Substitutions in a minibinder against a Photobacterium DUF1870 family protein

The target, a DUF1870 family protein from Photobacterium, has this sequence: MTNYELQALRKLLFLDVAEAAKEVGEVTTRTWQRWEDGSRKVPQDIANQMNDWCQLYSDMLDDKRMNNKDITYYKALDDYENATGKRNVVVWRLTQAIYSILLLERLRTNGLD

The starting design is a 69-residue minibinder: MSARERYIEEILDQFERRVDKADSREEYRAYRKALEASAQLFAATGLPPEAAERFASILQRYEEKERAQ

This is the structural model for those sequences.
């Protein structure tokens, strides 16, 4: 995995650098920044974790398409925690990312109205 | 079995097959986190009781493997 690919996948999952460092890498923000800027090679275990999270994203898109249920957009982590009882940053960000792609698909099919 | 239930079973089969293939605590921890997130996300749209039990069972196996590393 290249440093460019790591950054692109992090953004696809709606994670900021601090969130990815803490929740995925269990490293400092500075260590994650070094992986993304190319000054340090992306570890294979980090690449594997990012691939797994992206697979979960794909699986949830397929599930939402099958059951045709609306997804709630939680603007803040506290809103997600209050509604779900879980304080899980990566899952919260995945719900935002899934909402965004389903919105795009609706706009492509039906337009803005 | 519905198409959605069959799809969930395929995802669970993949996680179950992986439980014996990891060889470090960090690898098992990463798989456990992904499995927990999967359970949470599917539960938000409705999870059949048998699927919920299977998620919990496979999750326990990952936790045991993680501790054994």

The site on the target combines an acidic helical stretch (D52, D59, D62 and D63) with a hydrophobic patch (W53, L56, M60, V91 and L94), flanked by loops carrying E26, N67 and K86. The binder's first helix lies along the acidic stretch, while its second covers the patch and reaches the loops. All structures and binding outcomes here are computer predictions, not measurements. Each variant is made from the best design so far and compared with it.

Should A34V be considered a gain-of-binding variant? Yes, it gains a great deal of predicted binding. In the binder's second helix, A34 only grazes the target's D52, W53 and L56, whereas valine rests against all three. Its extra methyl groups probably fill space that alanine leaves open. A34V is carried forward.

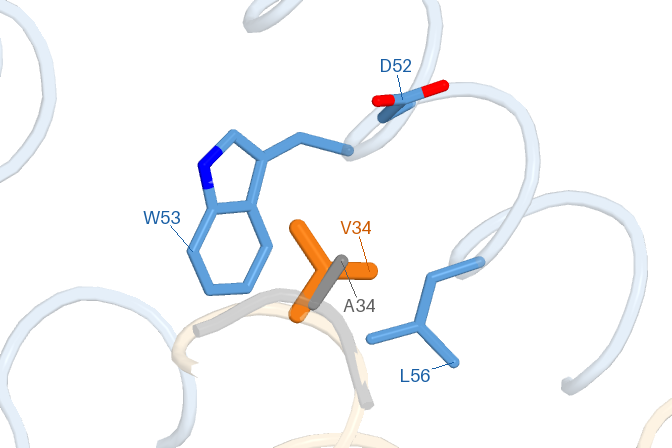
A34V beside the target's D52, W53 and L56, with the old side chain in gray, the new one in orange and target residues in blue. Only one of the repeated predictions is pictured each time, with dashes for its possible hydrogen bonds; only those that persist from model to model count as bonds in the text.

Does pairing R4L with Q40E reduce the binder's affinity for the target? Yes, predicted affinity falls sharply. In the binder's first helix, R4 forms a salt bridge with the target's D63, which leucine cannot do. In the second, Q40 hydrogen-bonds to the target's Y80 and lies against K86 and V91. The variant has no reliable modelled placement, so its contacts cannot show which substitution is responsible. Neither is kept.

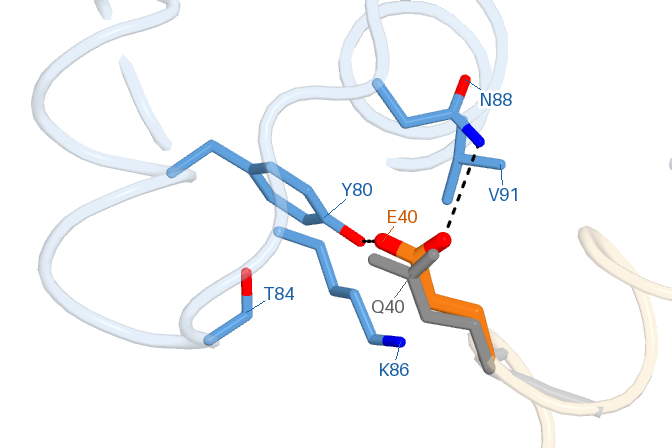
Q40E near the target's Y80, T84, K86, N88 and V91.

Would you expect R4F to loosen this binder's hold on the target? Yes, the predicted hold is far looser, and again no dependable pose emerges. Phenylalanine is bulky but has no charge to offer the target's D63. This lone substitution suggests that the binder relies heavily on its arginine here, and R4 stays.

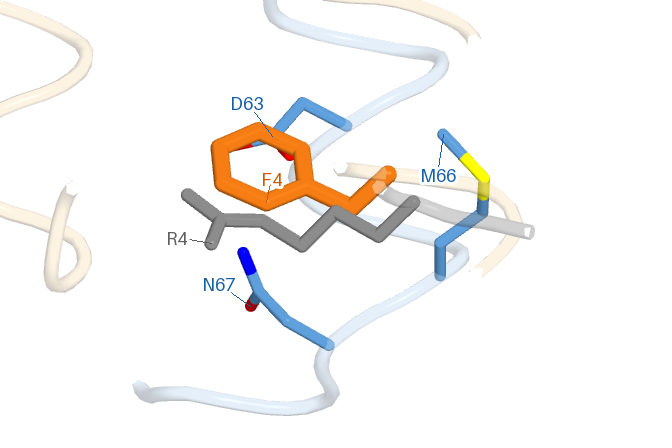
R4F, laid onto the earlier design's pose, near the target's D63, M66 and N67.

Is R29V with A30I a gain-of-affinity combination? No, it greatly reduces predicted affinity. Both positions are in the binder's second helix. Valine gives up R29's salt bridge to the target's E26, while isoleucine simply maintains A30's contact with Q49. The binder's K33 also loses its hydrogen bond to the target backbone at E23. Weaker polar anchoring at this edge is a plausible cause, though the two effects cannot be separated. The pair is dropped.

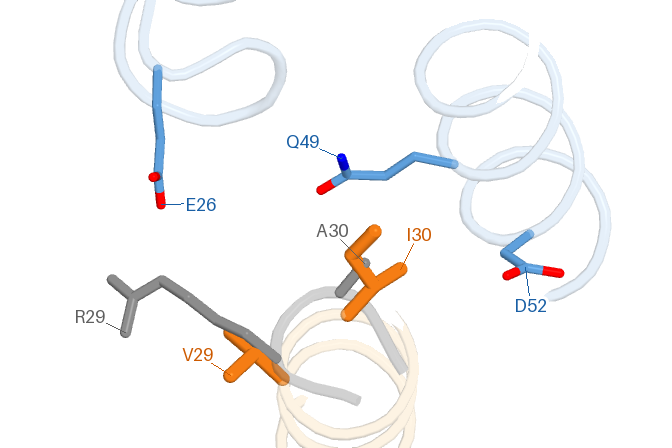
R29V and A30I near the target's E26, Q49 and D52.

Should R18M with G46D be considered a gain-of-binding variant? No, it loses much of its predicted binding. R18, in the binder's first helix, has a salt bridge to the target's D52, and G46, in a loop, just brushes K69. Neither replacement makes lasting contact, the binder shifts position, and its Q40 loses the hydrogen bond to the target's Y80. Either the missing charge or the loss of a flexible glycine could be responsible, and both substitutions are discarded.

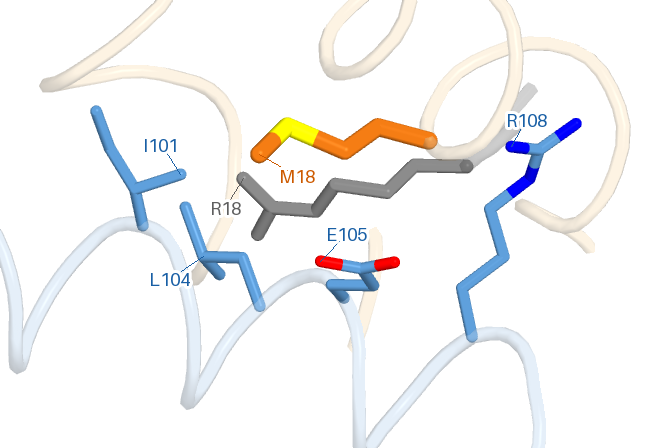
R18M, with the old binder laid onto the new pose, near the target's I101, L104, E105 and R108.

Does Q40E with A44N reduce the binder's affinity for the target? No, it raises predicted affinity. Glutamate preserves the glutamine's hydrogen bond to the target's Y80 and its contacts with K86 and V91, and its charge may suit the nearby lysine. One helical turn along, asparagine adds a hydrogen bond to Y80 where A44 has no consistent contact. The binder's R4 and T45 also pick up contacts with the target's N67. Both substitutions are carried forward and share the credit. Glutamate is evidently tolerated here, which points toward R4L as the problem in the earlier pairing.

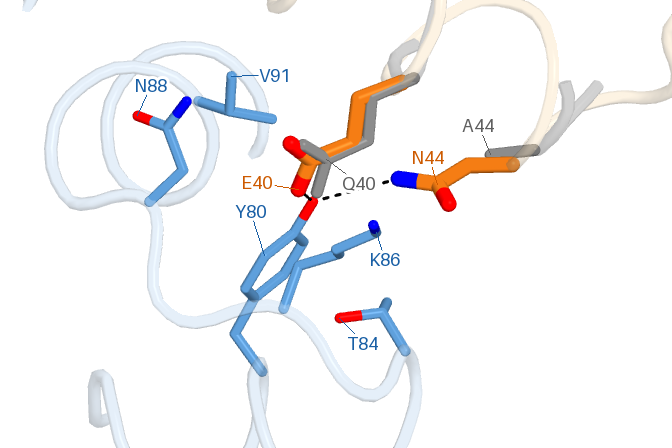
Q40E and A44N near the target's Y80, T84, K86, N88 and V91.

Would you expect Q14R with A37G to loosen this binder's hold on the target? No, the pair tightens the predicted hold. In the first helix, Q14 makes no regular contact, but arginine reaches the target's D59 for a salt bridge and leans on Q55. In the second, glycine trades A37's packing against W53 for glancing contact with W53, L56, N88 and V91. The binder's K33 gains hydrogen bonds to the target's Q49 and the backbone of V24, while Y7 and T45 lose theirs to D59 and D63, respectively. The new charge pair may help, as may a slight resettling around the glycine. Both are carried forward.

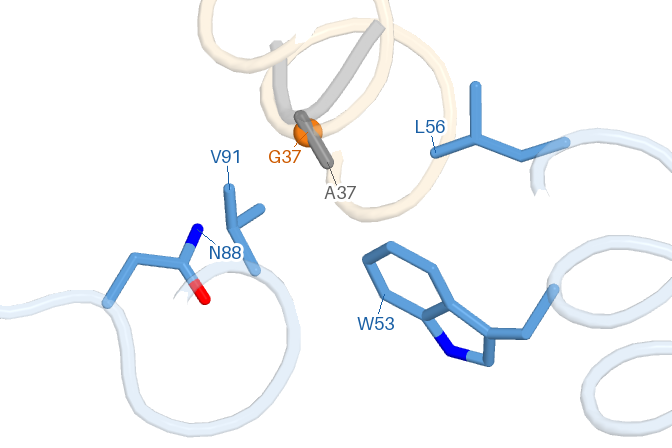
A37G near the target's W53, L56, N88 and V91.

Is F15Y with S38A a gain-of-affinity combination? No, it reduces predicted affinity. F15, in the first helix, has no stable contact with the target, and tyrosine only skims D52. At position 38, in the second helix, alanine meets the target's L56 as serine does. Elsewhere the binder's R4 slips off M66 and N67, and Y7 loses its hydrogen bond to D62. Those losses may matter, but the local contacts do not explain them. Neither substitution is kept.

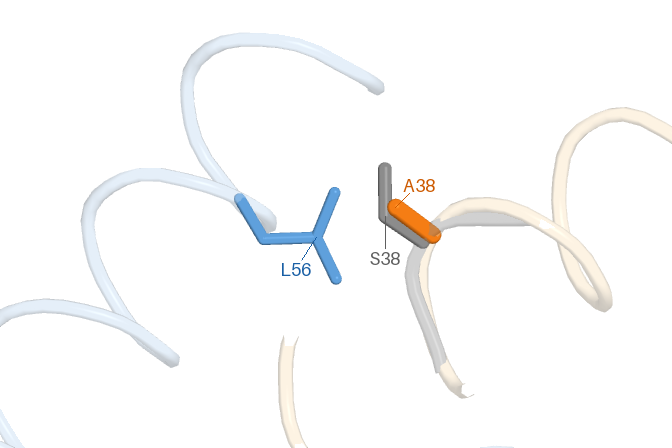
S38A beside the target's L56.

Should R4K with S38T be considered a gain-of-binding variant? No, predicted binding drops steeply. Lysine retains the salt bridge to the target's D63 and the contact with N67, but lacks arginine's packing on D63 and M66 and comes close to the similarly charged K69. Threonine sits against L56 much as serine does, and the binder's T45 loses its backbone hydrogen bond to N67. Charge alone may be insufficient at position 4, although S38T could contribute. The pair is set aside.

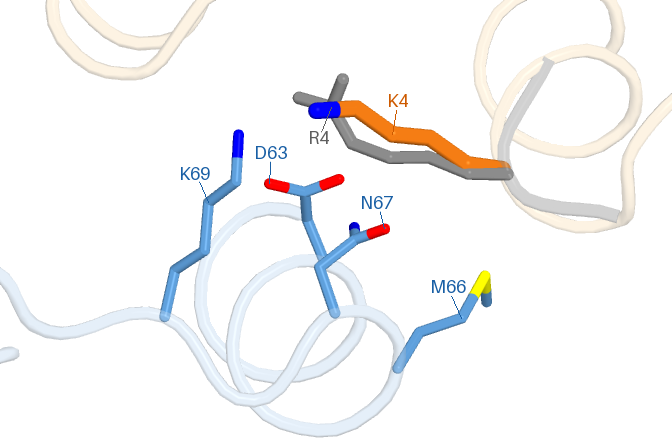
R4K near the target's D63, M66, N67 and K69.

Does R4F with L41M reduce the binder's affinity for the target? Yes, the predicted reduction is large. Phenylalanine touches the target's D63 but forfeits the salt bridge and the contacts with M66 and N67. Methionine, in the second helix, covers the same hydrophobic residues as L41: the target's L56, M60, V91 and L94. Given its earlier result alone, R4F is the likelier cause. Neither is adopted.

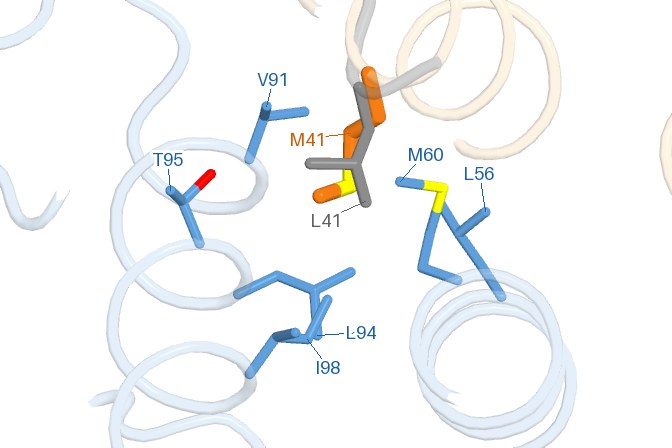
L41M near the target's L56, M60, V91, L94, T95 and I98.

Would you expect R29K to loosen this binder's hold on the target? No, the predicted hold is essentially unchanged. Lysine keeps the salt bridge to the target's E26 while giving up arginine's packing against it, which suggests that charge matters more than exact shape here. With no gain, the best design so far retains R29.

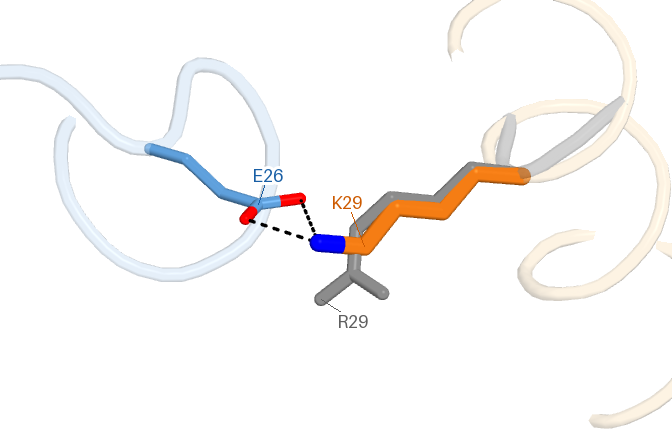
R29K beside the target's E26.

Is L41M a gain-of-affinity substitution? No, predicted affinity stays about the same. Methionine again takes over leucine's contacts with the target's L56, M60, V91 and L94, so the patch seems to accept either nonpolar side chain. The binder's R4 and F42 lose some packing on D63 and D59 at little apparent cost. This supports R4F as the source of the earlier pair's decline. L41 stays.

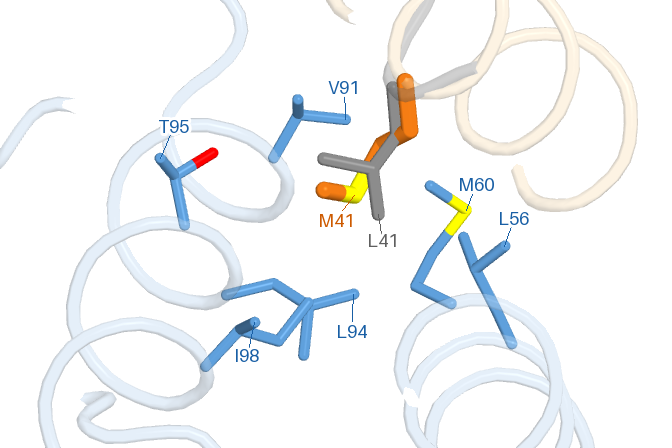
L41M near the target's L56, M60, V91, L94, T95 and I98.

Should R4F with S38A be considered a gain-of-binding variant? No, it loses heavily in predicted binding. Alanine preserves the contact with the target's L56, but phenylalanine is left lying against D63 with no salt bridge. Along the same helix, the binder's Y7 loses its hydrogen bond to D62 and R14 comes away from Q55. The result fits a need for arginine at position 4 and says little about S38A itself. Both are dropped.

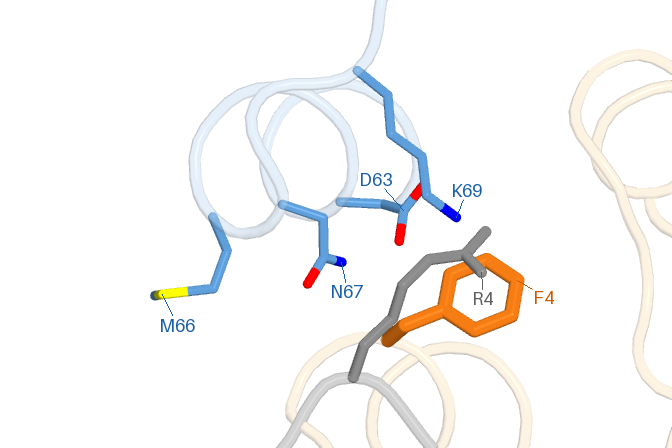
R4F near the target's D63, M66, N67 and K69.

Does R18K reduce the binder's affinity for the target? Yes, predicted affinity is far lower. Lysine still forms the salt bridge to the target's D52, so the contacts do not account for the loss. Arginine's longer reach and broad, flat charged group may suit this position in a way that lysine cannot match. R18 is retained.

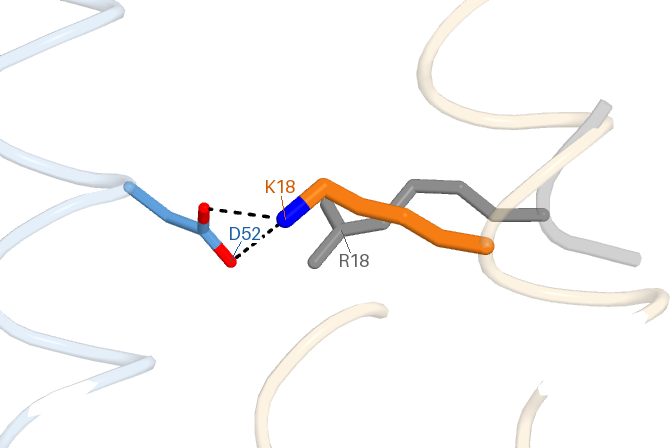
R18K beside the target's D52.

Would you expect R14A with E40I to loosen this binder's hold on the target? Yes, the predicted hold loosens greatly. Alanine abandons R14's salt bridge to the target's D59 and its contact with Q55. Isoleucine still lies against K86 and V91 but cannot make E40's hydrogen bonds to Y80 and N88. The binder's Y7 and T45 regain hydrogen bonds to D59 and D63, apparently too little to compensate. Either substitution could drive the decline, and neither is kept.

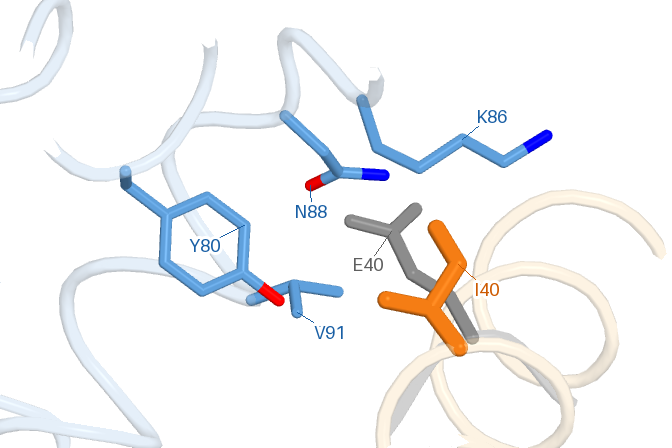
E40I near the target's Y80, K86, N88 and V91.

Is R6Q a gain-of-affinity substitution? No, predicted affinity is about unchanged. Position 6 is in the binder's first helix, but neither arginine nor glutamine engages the target consistently from there. Positive charge thus seems useful mainly where it reaches an acidic partner. R6 remains.

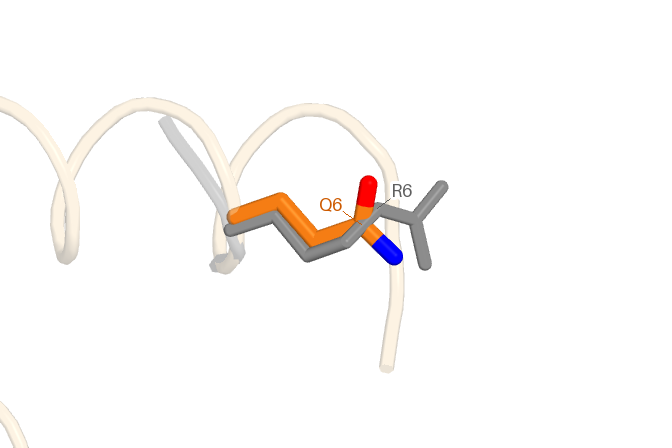
R6Q, with no target residue close enough to be drawn.

Should I8R with V34W be considered a gain-of-binding variant? No, predicted binding is much weaker. In the first helix, I8 scarcely reaches the target's D63, whereas arginine forms a salt bridge with it. Tryptophan keeps valine's contacts with D52 and W53 and adds a hydrogen bond to the D52 backbone. However, the binder's R4, R14 and K33 lose contacts with D63, Q55 and Q49, respectively. The large ring may disturb the fit, or the new arginine may crowd R4. Both substitutions are discarded.

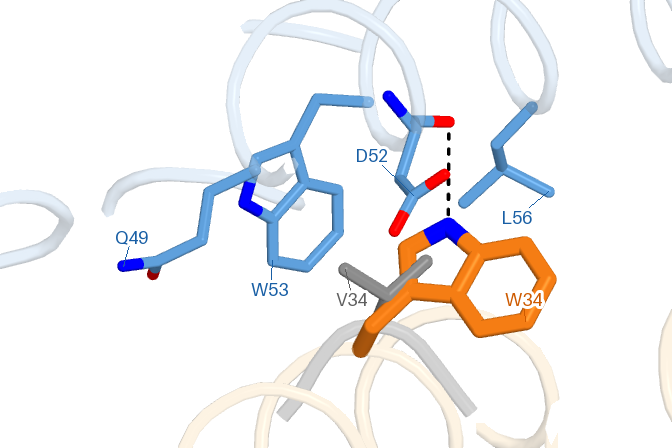
V34W near the target's Q49, D52, W53 and L56.

Does R29L reduce the binder's affinity for the target? Yes, it cuts predicted affinity sharply. Leucine loses the salt bridge to the target's E26 and finds no lasting contact in its place. Farther away, the binder's R4 packs less on D63 and T45 loses its backbone hydrogen bond to N67. Since lysine is tolerated and the valine-containing variant also fares poorly, positive charge appears to be what position 29 needs. R29 stays.

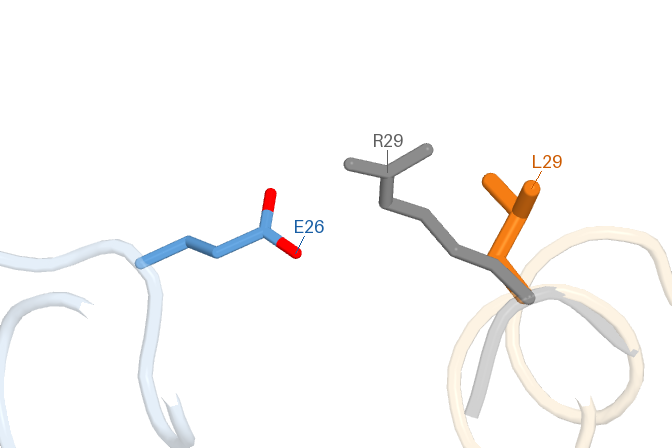
R29L beside the target's E26.

Would you expect E40G with T45L to loosen this binder's hold on the target? Yes, the predicted hold is far looser. Glycine removes the side chain that hydrogen-bonds to the target's Y80 and N88, and it may destabilize the second helix. Leucine puts a larger, nonpolar group at T45, which has a backbone hydrogen bond to the target's N67. No trustworthy pose is found, so the cause remains uncertain, and neither substitution is kept.

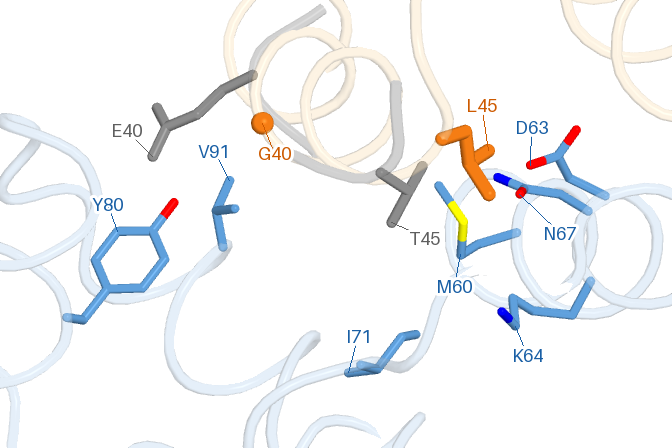
E40G and T45L, laid onto the earlier design's pose, near the target's M60, D63, K64, N67, I71, Y80 and V91.

The best design overall carries Q14R, A34V, A37G, Q40E and A44N. It is predicted to bind far better than the starting design, with a confidently modelled interface.

Its sequence is: MSARERYIEEILDRFERRVDKADSREEYRAYRKVLEGSAELFANTGLPPEAAERFASILQRYEEKERAQ

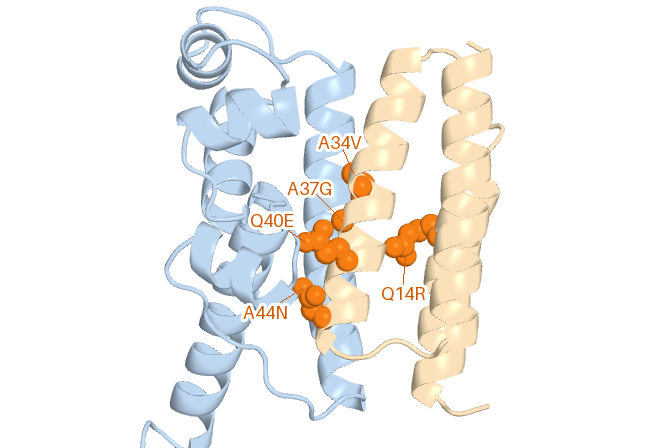
The whole final complex, with the target in pale blue, the binder in pale orange and the side chains that differ from the start as orange spheres.

Against this target, the predictions favor positive side chains placed directly opposite its acidic residues. Arginine is preferred at binder position 4, facing D63, and at 18, facing D52, where even lysine does poorly. Position 29 accepts arginine or lysine opposite E26. Arginine at 14, facing D59, is also favored, though its gain comes together with glycine at 37.

Over the hydrophobic patch, the predictions favor moderate nonpolar side chains: valine at binder position 34 against the target's D52 and W53, and leucine or methionine at 41 against L56, M60, V91 and L94. Around the target's Y80, they favor the hydrogen-bonding pair of glutamate at 40 and asparagine at 44. The binder's Y7, K33 and F42 supply further modelled contacts, but their importance is untested.

The clearest change to avoid is putting a hydrophobic residue at position 4 or 29. Removing the polar side chain at 40 and putting tryptophan at 34 also look unfavorable, although each is seen only alongside another substitution. Extra salt bridges or hydrogen bonds do not guarantee better predicted binding when established contacts are lost along the way.